Substitutions in a nanobody against a lactose-specific IIA component

The target was the IIA component of a lactose-specific phosphotransferase system from Bacillota, or possibly one domain of it. Every structure and binding effect described here is a computational prediction, not a measurement.

Target sequence: MEELMLEAFKIISEAGNASASFLKAVAAAENECFEEAEVQLHTGNESLVAAHQLQTRLLQKEASGCVSEYSLIMVHAQDHLMDAILLKDMANSIIKLNRKVAALTEAVQLQN

Starting nanobody: EVQLVESGGGLVQAGGSLRLSCVASGITDDNNDLAWYRQPPGNERDWVATIVDDDAFYADSVKGRFTVSRDNAKNTLYLQMNSLEPEDTATYYCWDVLRDIWGQGTLVTVSS

Structure prediction before any mutation:
């Protein structure tokens, strides 16, 4: 019981670390610091992978005949993990948009 | 419906190489995060490698020997395995991180 809660907290923590890194990547891209944005995306992806590995271990334990308490812990952890995944996808889109804006701004300035 | 089909397993001598493929079928977009896991005989599934977008991550036990790559045009994930050792003997599984879908596995046997 206590061990299962600790594992769920680790998933939540890694998902939170991923989300924080993705937000930092967006902030860097908004300032046209695209190398830093890529570093923060990589750091976020690393935390996301760690969270997925922990989730997989919990799912394997549930499949071997674990009780409904596993399901509740997984719902809480899954919510945080899904938030981080959504934020990753949005961060990628926002960074792509900022790259396009930076390129267009440069092109307009050169034509002037 | 998304299905994952692994292939490329077989018998190889220690020090040899194999390339595994994981083909995703069904309606998928370009944002599929995929992983390789392996299950040694009589043991739990162990994480091997994950690709998130174009960013690859590896277990310490395979770093420098295994390389993961993706061909989005073919919806295919590859695992290039070099310098194989008997302890790499396992059934190798492909996993769709978002959908929690596993392939059927492909057996790799490394003889000494």
């Amino acid at each position: 019981m206590e061990e299962l809660m600790l594992e769920a907290f680790k998933i939540i923590s890694e998902a939170g670390n991923a989300s924080a890194s993705f937000l930092k990547a967006v902030a860097a891209a908004e300032n046209e610091c695209f190398e830093e944005a890529e570093v923060q995306l990589h750091t976020g992806n690393e935390s996301l992978v760690a969270a997925h590995q922990l989730q997989t271990r919990l799912l394997q334990k549930e499949a071997s005949g674990c009780v409904s308490e596993y399901s509740l812990i997984m719902v809480h952890a899954q919510d945080h993990l899904m938030d981080a995944i959504l934020l990753k996808d949005m961060a990628n889109s926002i960074i792509k948009l900022n790259r396009k804006v930076a390129a267009l701004t440069e092109a307009v300035q050169l034509q002037n | 419906e998304v299905q994952l089909v692994e292939s490329g397993g077989g018998l190889v001598q220690a020090g040899g190489s194999l390339r595994l493929s994981c083909v995703a079928s069904g309606i998928t977009d370009d944002n599929n995060d995929l992983a390789w896991y392996r299950q040694p005989p009589g043991n739990e599934r162990d994480w091997v490698a994950t690709i998130v977008d174009d960013d690859a991550f590896y277990a310490d036990s395979v770093k420098g020997r295994f390389t993961v790559s993706r061909d989005n045009a073919k919806n295919t994930l590859y695992l290039q395995m070099n310098s194989l050792e008997p302890e790499d003997t396992a059934t190798y599984y492909c996993w769709d991180v978002l959908r929690d879908i596993w392939g059927q596995g492909t057996l790799v046997t490394v003889s000494s």

Residues are numbered sequentially along each chain, not by an antibody scheme. The starting nanobody sat on a helical surface of the target. In CDR1, D33 formed a salt bridge with target K88. In CDR2, T50 lay against target V49 and V52 against target N45 and K88, while D53 paired with target K88 and hydrogen-bonded to target N92. Further along that loop, D55 hydrogen-bonded to target H42 and N45, and F57 covered target H42, N45, E46 and V49.

CDR3 residues W95 and V97 rested on target H52. From the framework, W47 met target V49 and Q53, and Y37 and W102 met target T56, Y37 with a hydrogen bond. Each trial altered the best design so far, called the parent, and was compared with it.

Trial 1. T50L was strongly disfavored by the calculation. The parent's threonine lay against target V49, whereas the leucine variant could not be placed reliably on the target. A hydrophobic neighbor might seem to invite leucine, but the longer side chain may not have had room.

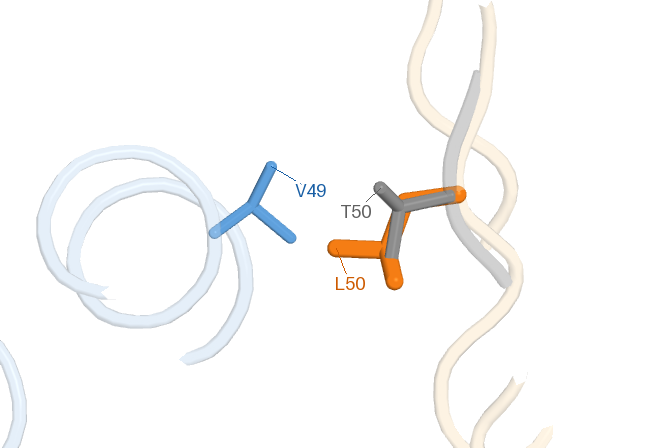
T50L overlaid on the parent's pose near target V49, with the old side chain gray, the new one orange and target residues blue, as in all close-ups. Each close-up shows one of several predicted models, with close polar atoms joined by dashes; the text counts only contacts that most of the models share.

Trial 2. With F57M, predicted affinity fell. The phenylalanine had spread across target H42, N45, E46 and V49, and without it the binding geometry became uncertain. Methionine is also hydrophobic, but a flexible chain probably covers this patch less well than a flat, rigid ring.

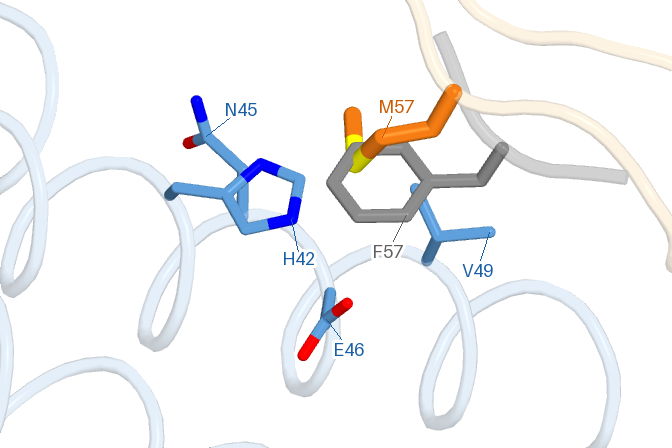
F57M with target H42, N45, E46 and V49.

Trial 3. The calculation disfavored D55F and gave the variant no dependable pose. The aspartate had both touched target H42 and hydrogen-bonded to it and to target N45. Phenylalanine cannot make those bonds, a plausible reason for the loss.

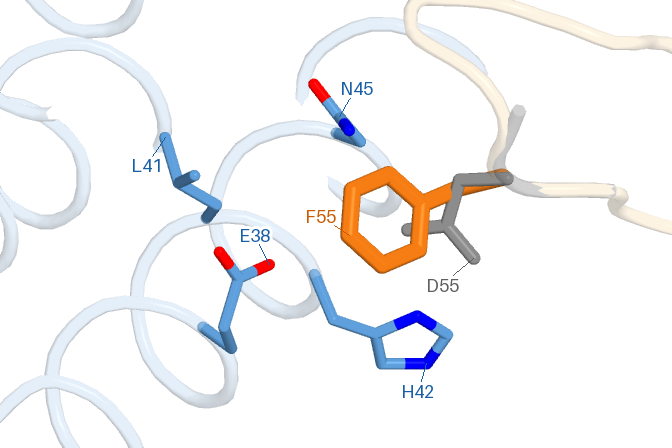
D55F overlaid on the parent's pose, with target E38, L41, H42 and N45.

Trial 4. D55N/F57L lowered predicted affinity sharply, leaving the nanobody's placement unresolved. Both original residues had contacted target H42 and N45. Asparagine resembles aspartate in shape but lacks its charge, and leucine offers less flat surface than phenylalanine; the pair did not reveal what each substitution cost.

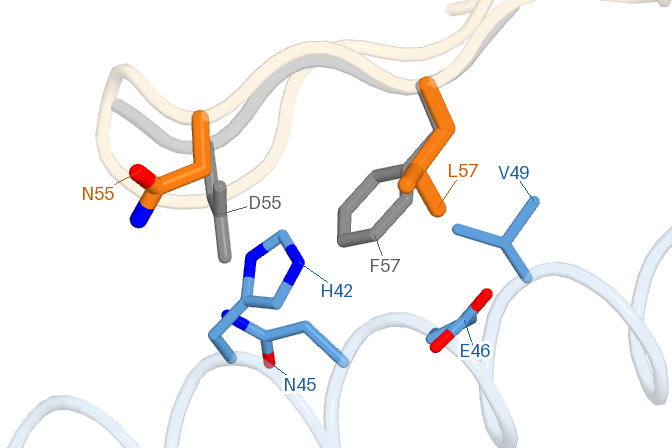
D55N/F57L overlaid on the parent's pose, with target H42, N45, E46 and V49.

Trial 5. For D33K, predicted affinity dropped steeply. The aspartate had formed a salt bridge with target K88, and the lysine variant found no convincing pose. Reversing the charge would put a positive group near another positive group, probably turning attraction into repulsion.

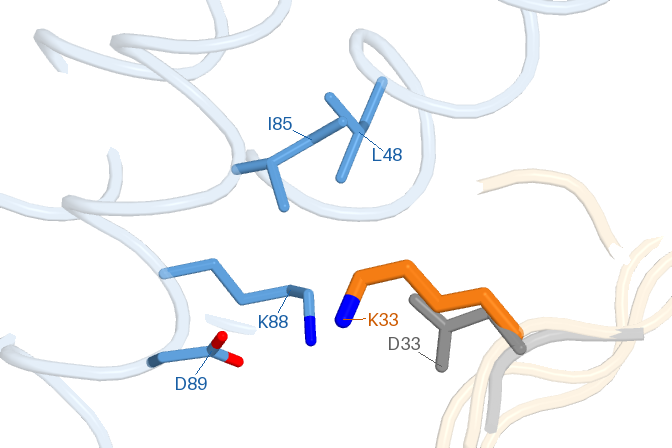
D33K overlaid on the parent's pose, with target L48, I85, K88 and D89.

Trial 6. D55T/L98I was disfavored by the calculation, and its contacts could not be assigned with confidence. Binder L98 had only grazed target I85, while D55 had bonded to target H42 and N45. That made the shorter, neutral threonine the likelier cause, though neither substitution was tested alone. The starting design remained the parent.

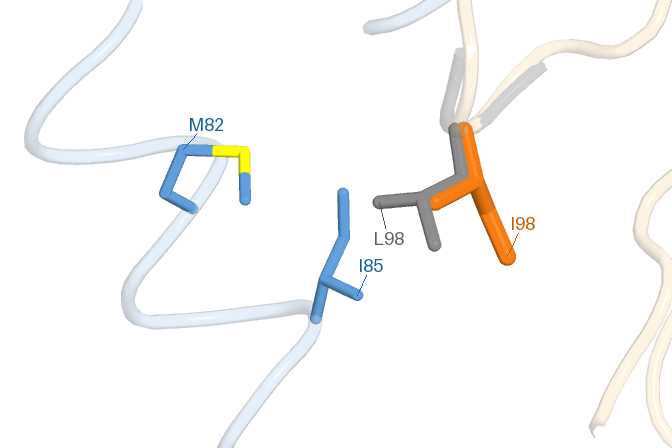
L98I overlaid on the parent's pose, with target M82 and I85.

Trial 7. D100A raised predicted affinity greatly and became the parent. Old and new side chains alike only brushed target L59, so the visible changes lay elsewhere. Binder W95 left target H52, settled against target T56 and L59, and hydrogen-bonded to T56, while binder Y37 lost its bond to that threonine. Removing a charge beside a leucine may have let CDR3 seat better, showing how a peripheral residue can act through its neighbors.

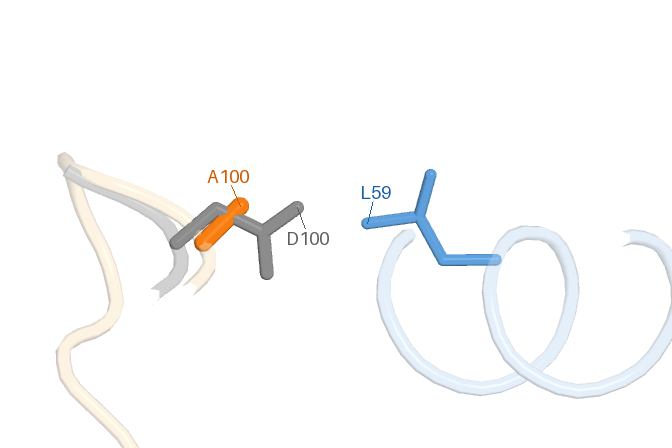
D100A with target L59.

Trial 8. The calculation favored V97Y, which was carried forward. Like the valine, the tyrosine lay against target H52, but binder D33 now also touched and hydrogen-bonded to that histidine. An aromatic ring is a natural partner for an imidazole, and it may have helped hold H52 where the aspartate could reach it.

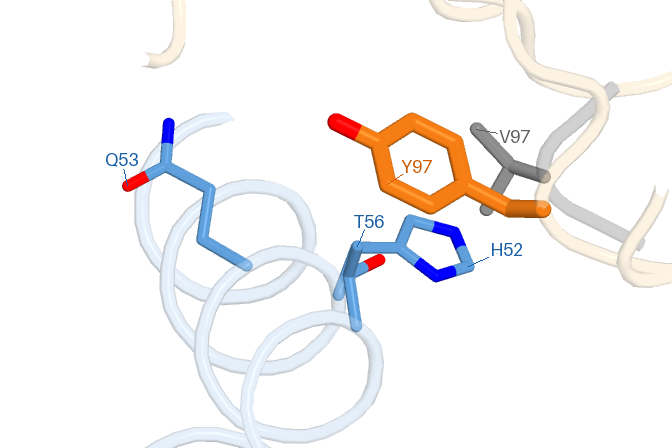
V97Y with target H52, Q53 and T56.

Trial 9. Predicted affinity fell with Y97M. Methionine still reached target H52, but binder D33 lost both its contact and its hydrogen bond with the histidine. This suggested that simply touching H52 was not enough to reproduce what the ring did.

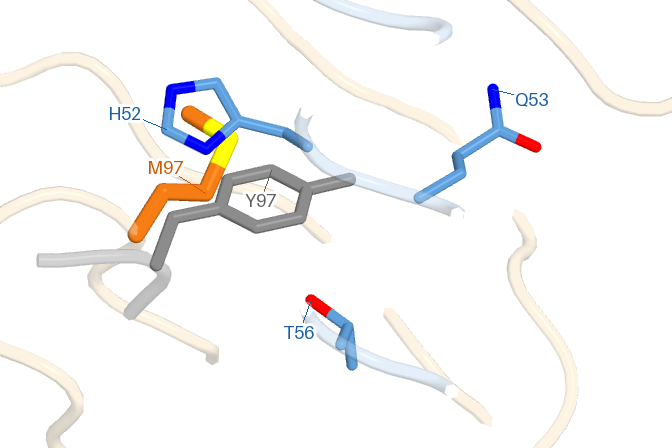
Y97M with target H52, Q53 and T56.

Trial 10. Y97R was heavily disfavored by the calculation. Where tyrosine had rested on target H52, arginine left the complex without a trustworthy pose. Its flat guanidinium group can stack on rings, but its charge and long, flexible chain may have suited this site poorly.

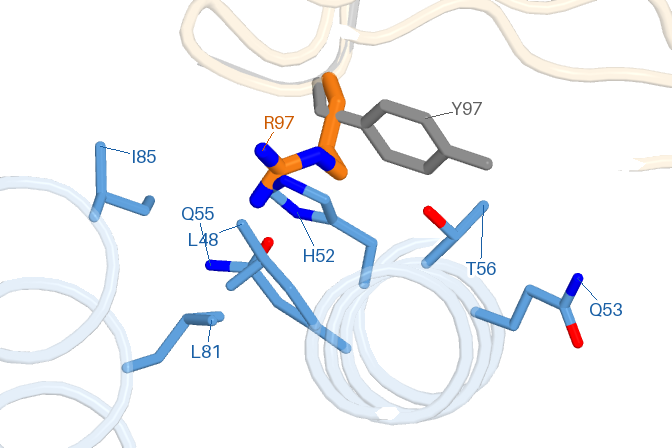
Y97R overlaid on the parent's pose, with target H52, Q53, Q55, T56 and nearby residues.

Trial 11. V52Q/D55T caused a large fall in predicted affinity. The glutamine hydrogen-bonded to the side chain and backbone of target N45 and touched target L48, but gave up the valine's contact with target K88. The threonine kept only a faint touch on target H42, without the aspartate's hydrogen bonds, and binder D33 let go of target H52. The new bonds apparently did not repay these losses.

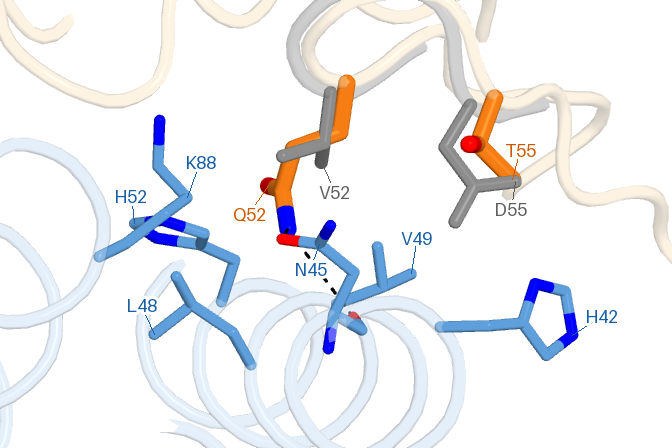
V52Q/D55T with target H42, N45, L48, V49, H52 and K88.

Trial 12. D55Y was disfavored by the calculation. The tyrosine lay along target L41, H42 and N45 and hydrogen-bonded to target E38, including its backbone, but the aspartate's bonds to H42 and N45 were gone. Together with D55F, this suggested that those polar interactions were worth more than a larger footprint.

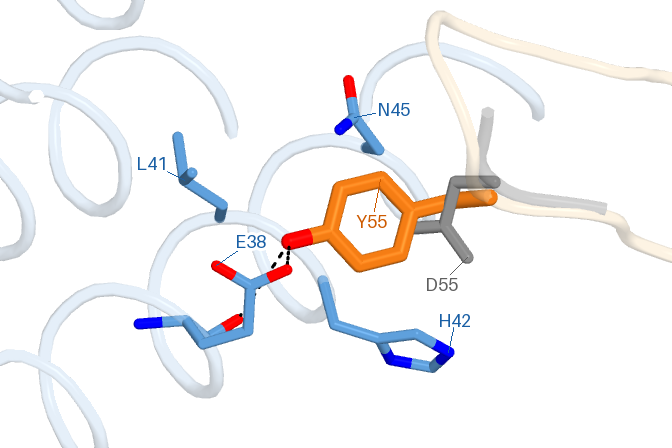
D55Y with target E38, L41, H42 and N45.

Trial 13. D53G/D55E left predicted affinity essentially unchanged, and the parent was kept. Glutamate preserved the hydrogen bonds to target H42 and N45. Glycine gave up the salt bridge to target K88 and the bond to target N92, but also removed a negative charge that had sat close to target D89. Attraction and repulsion at binder position 53 may have roughly cancelled, although the two substitutions could also have offset each other.

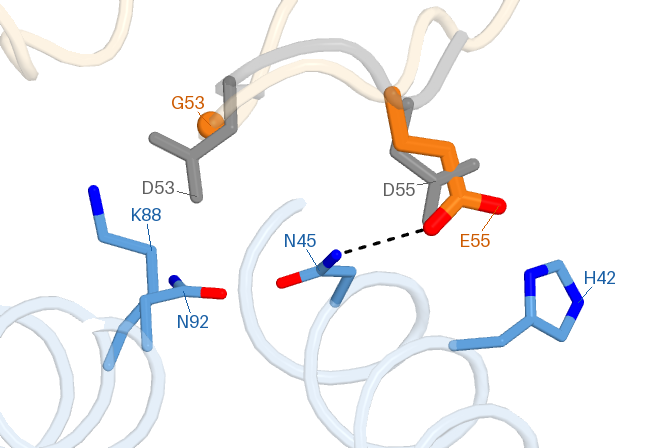
D53G/D55E with target H42, N45, K88 and N92.

Trial 14. With D53M/L98E, predicted affinity rose, and this variant became the parent. Methionine lay against target K88 and N92, giving up the aspartate's salt bridge and hydrogen bond but escaping the like charge of target D89. The glutamate only skimmed target I85 and K88. Nonpolar contact with the lysine's stem may have helped, as may an acid near its positive tip, but the credit could not be divided.

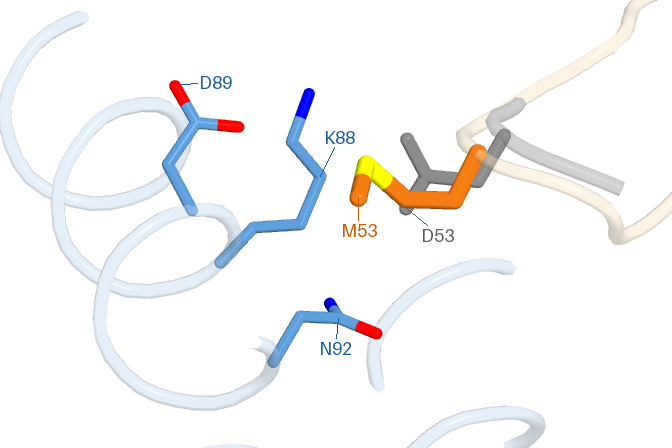
D53M with target K88, D89 and N92.

Trial 15. The calculation strongly disfavored D33N, for which no reliable pose emerged. The parent's aspartate had engaged both target H52 and target K88. Asparagine is almost the same size and can hydrogen-bond, but cannot form a salt bridge, so the result pointed to the importance of the charge.

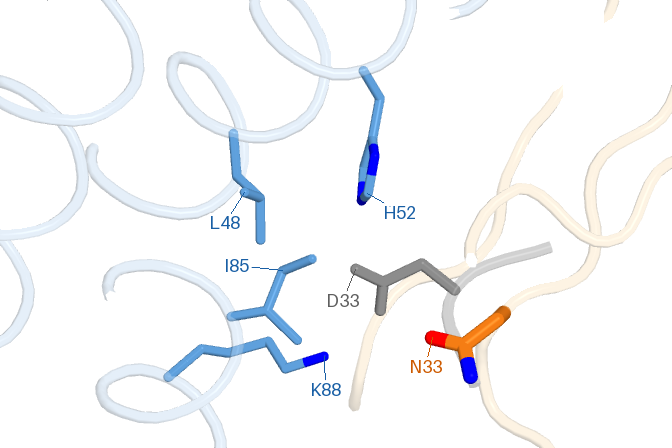
D33N overlaid on the parent's pose, with target L48, H52, I85 and K88.

Trial 16. Predicted affinity fell a long way with T50R/D55S, and the variant's position on the target was uncertain. Arginine may have crowded the spot where threonine met target V49, while serine may have been too short to keep the aspartate's bonds to target H42 and N45. Either or both could have been responsible.

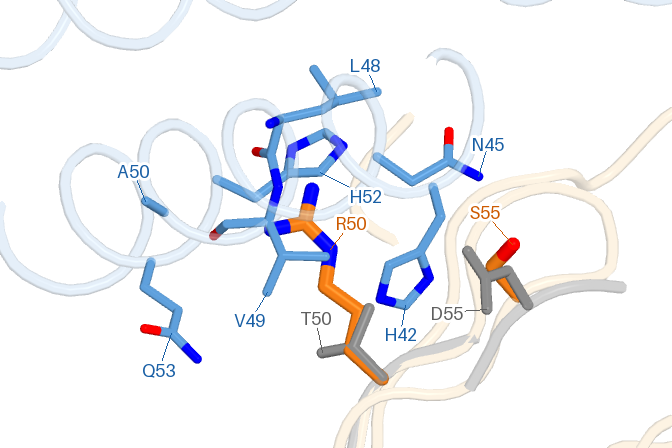
T50R/D55S overlaid on the parent's pose, with target H42, N45, V49 and nearby residues.

Trial 17. D33E was disfavored by the calculation. Glutamate kept the contact and hydrogen bond with target H52 but lost the salt bridge to target K88. Binder N31 gained a backbone hydrogen bond to K88 and a contact with target D89, evidently without making up the difference. Charge alone seemed insufficient: the extra methylene probably misplaced the carboxylate.

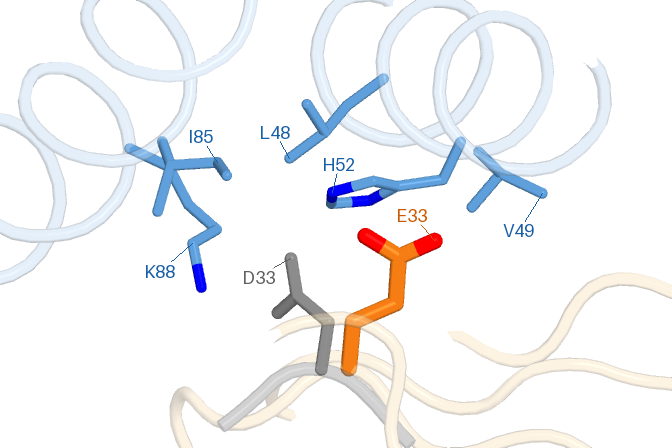
D33E with target L48, V49, H52, I85 and K88.

Trial 18. V52Q, this time alone, reduced predicted affinity. Glutamine again hydrogen-bonded to the side chain and backbone of target N45 and reached target L48, replacing the valine's snug contacts with N45 and target K88. A flexible polar chain must shed water and lose freedom on binding, which may have outweighed its new bonds.

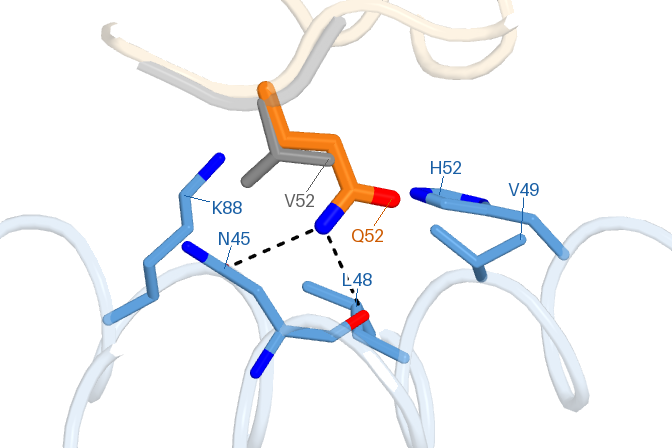
V52Q with target N45, L48, V49, H52 and K88.

Trial 19. Y97L brought a steep fall in predicted affinity. Leucine stayed on target H52, but binder D33 lost its hold on that histidine, and binder W95 no longer lay against target T56. Binder Y37 regained its hydrogen bond to T56, a partial return to the starting arrangement. As with methionine, hydrophobic contact did not seem to replace the ring's support of neighboring interactions.

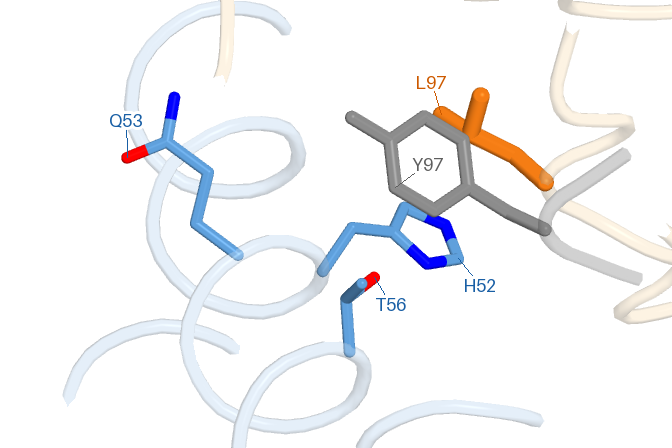
Y97L with target H52, Q53 and T56.

The best design overall was the one from trial 14, carrying D53M/V97Y/L98E/D100A. The calculation favored it strongly over the start and modelled its interface with confidence.

Final nanobody: EVQLVESGGGLVQAGGSLRLSCVASGITDDNNDLAWYRQPPGNERDWVATIVMDDAFYADSVKGRFTVSRDNAKNTLYLQMNSLEPEDTATYYCWDYERAIWGQGTLVTVSS

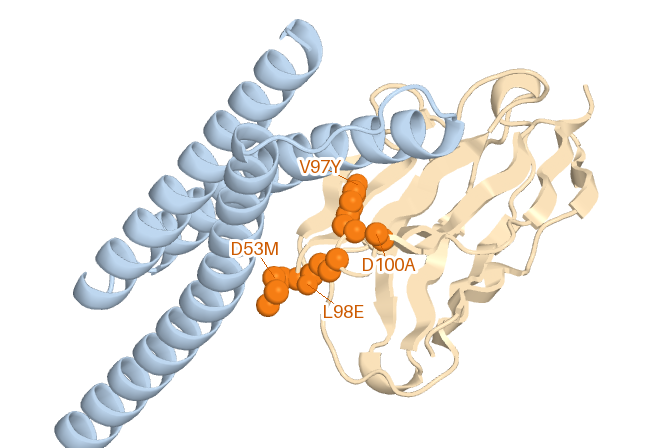
The whole final complex, with the target pale blue, the binder pale orange and the side chains that differ from the start as orange spheres.

Against this target, the predictions favored a short acid at binder position 33, linking target K88 and H52, and tyrosine at binder position 97 against the same histidine. They favored alanine over aspartate at binder position 100, with W95 lying on target T56 and L59. Framework Y37 and W102 also met target T56, and W47 met target Q53, though none of these aromatic residues was varied.

In CDR2, the predictions favored compact residues at 50 and 52, against target V49, N45 and K88, and phenylalanine at 57. Binder position 55 did best with a carboxylate bonding to target H42 and N45: aspartate, or possibly glutamate, which was tested only in a pair. Binder position 53, near both target K88 and D89, did not need an acid, and methionine there was favored in combination with glutamate at 98.

The changes to avoid, by these predictions, were neutralizing, reversing or lengthening binder D33, enlarging T50 or V52, putting a ring at 55, and replacing the rings at 57 or 97 with non-aromatic chains. New hydrogen bonds did not by themselves raise predicted affinity when they displaced established contacts with the target.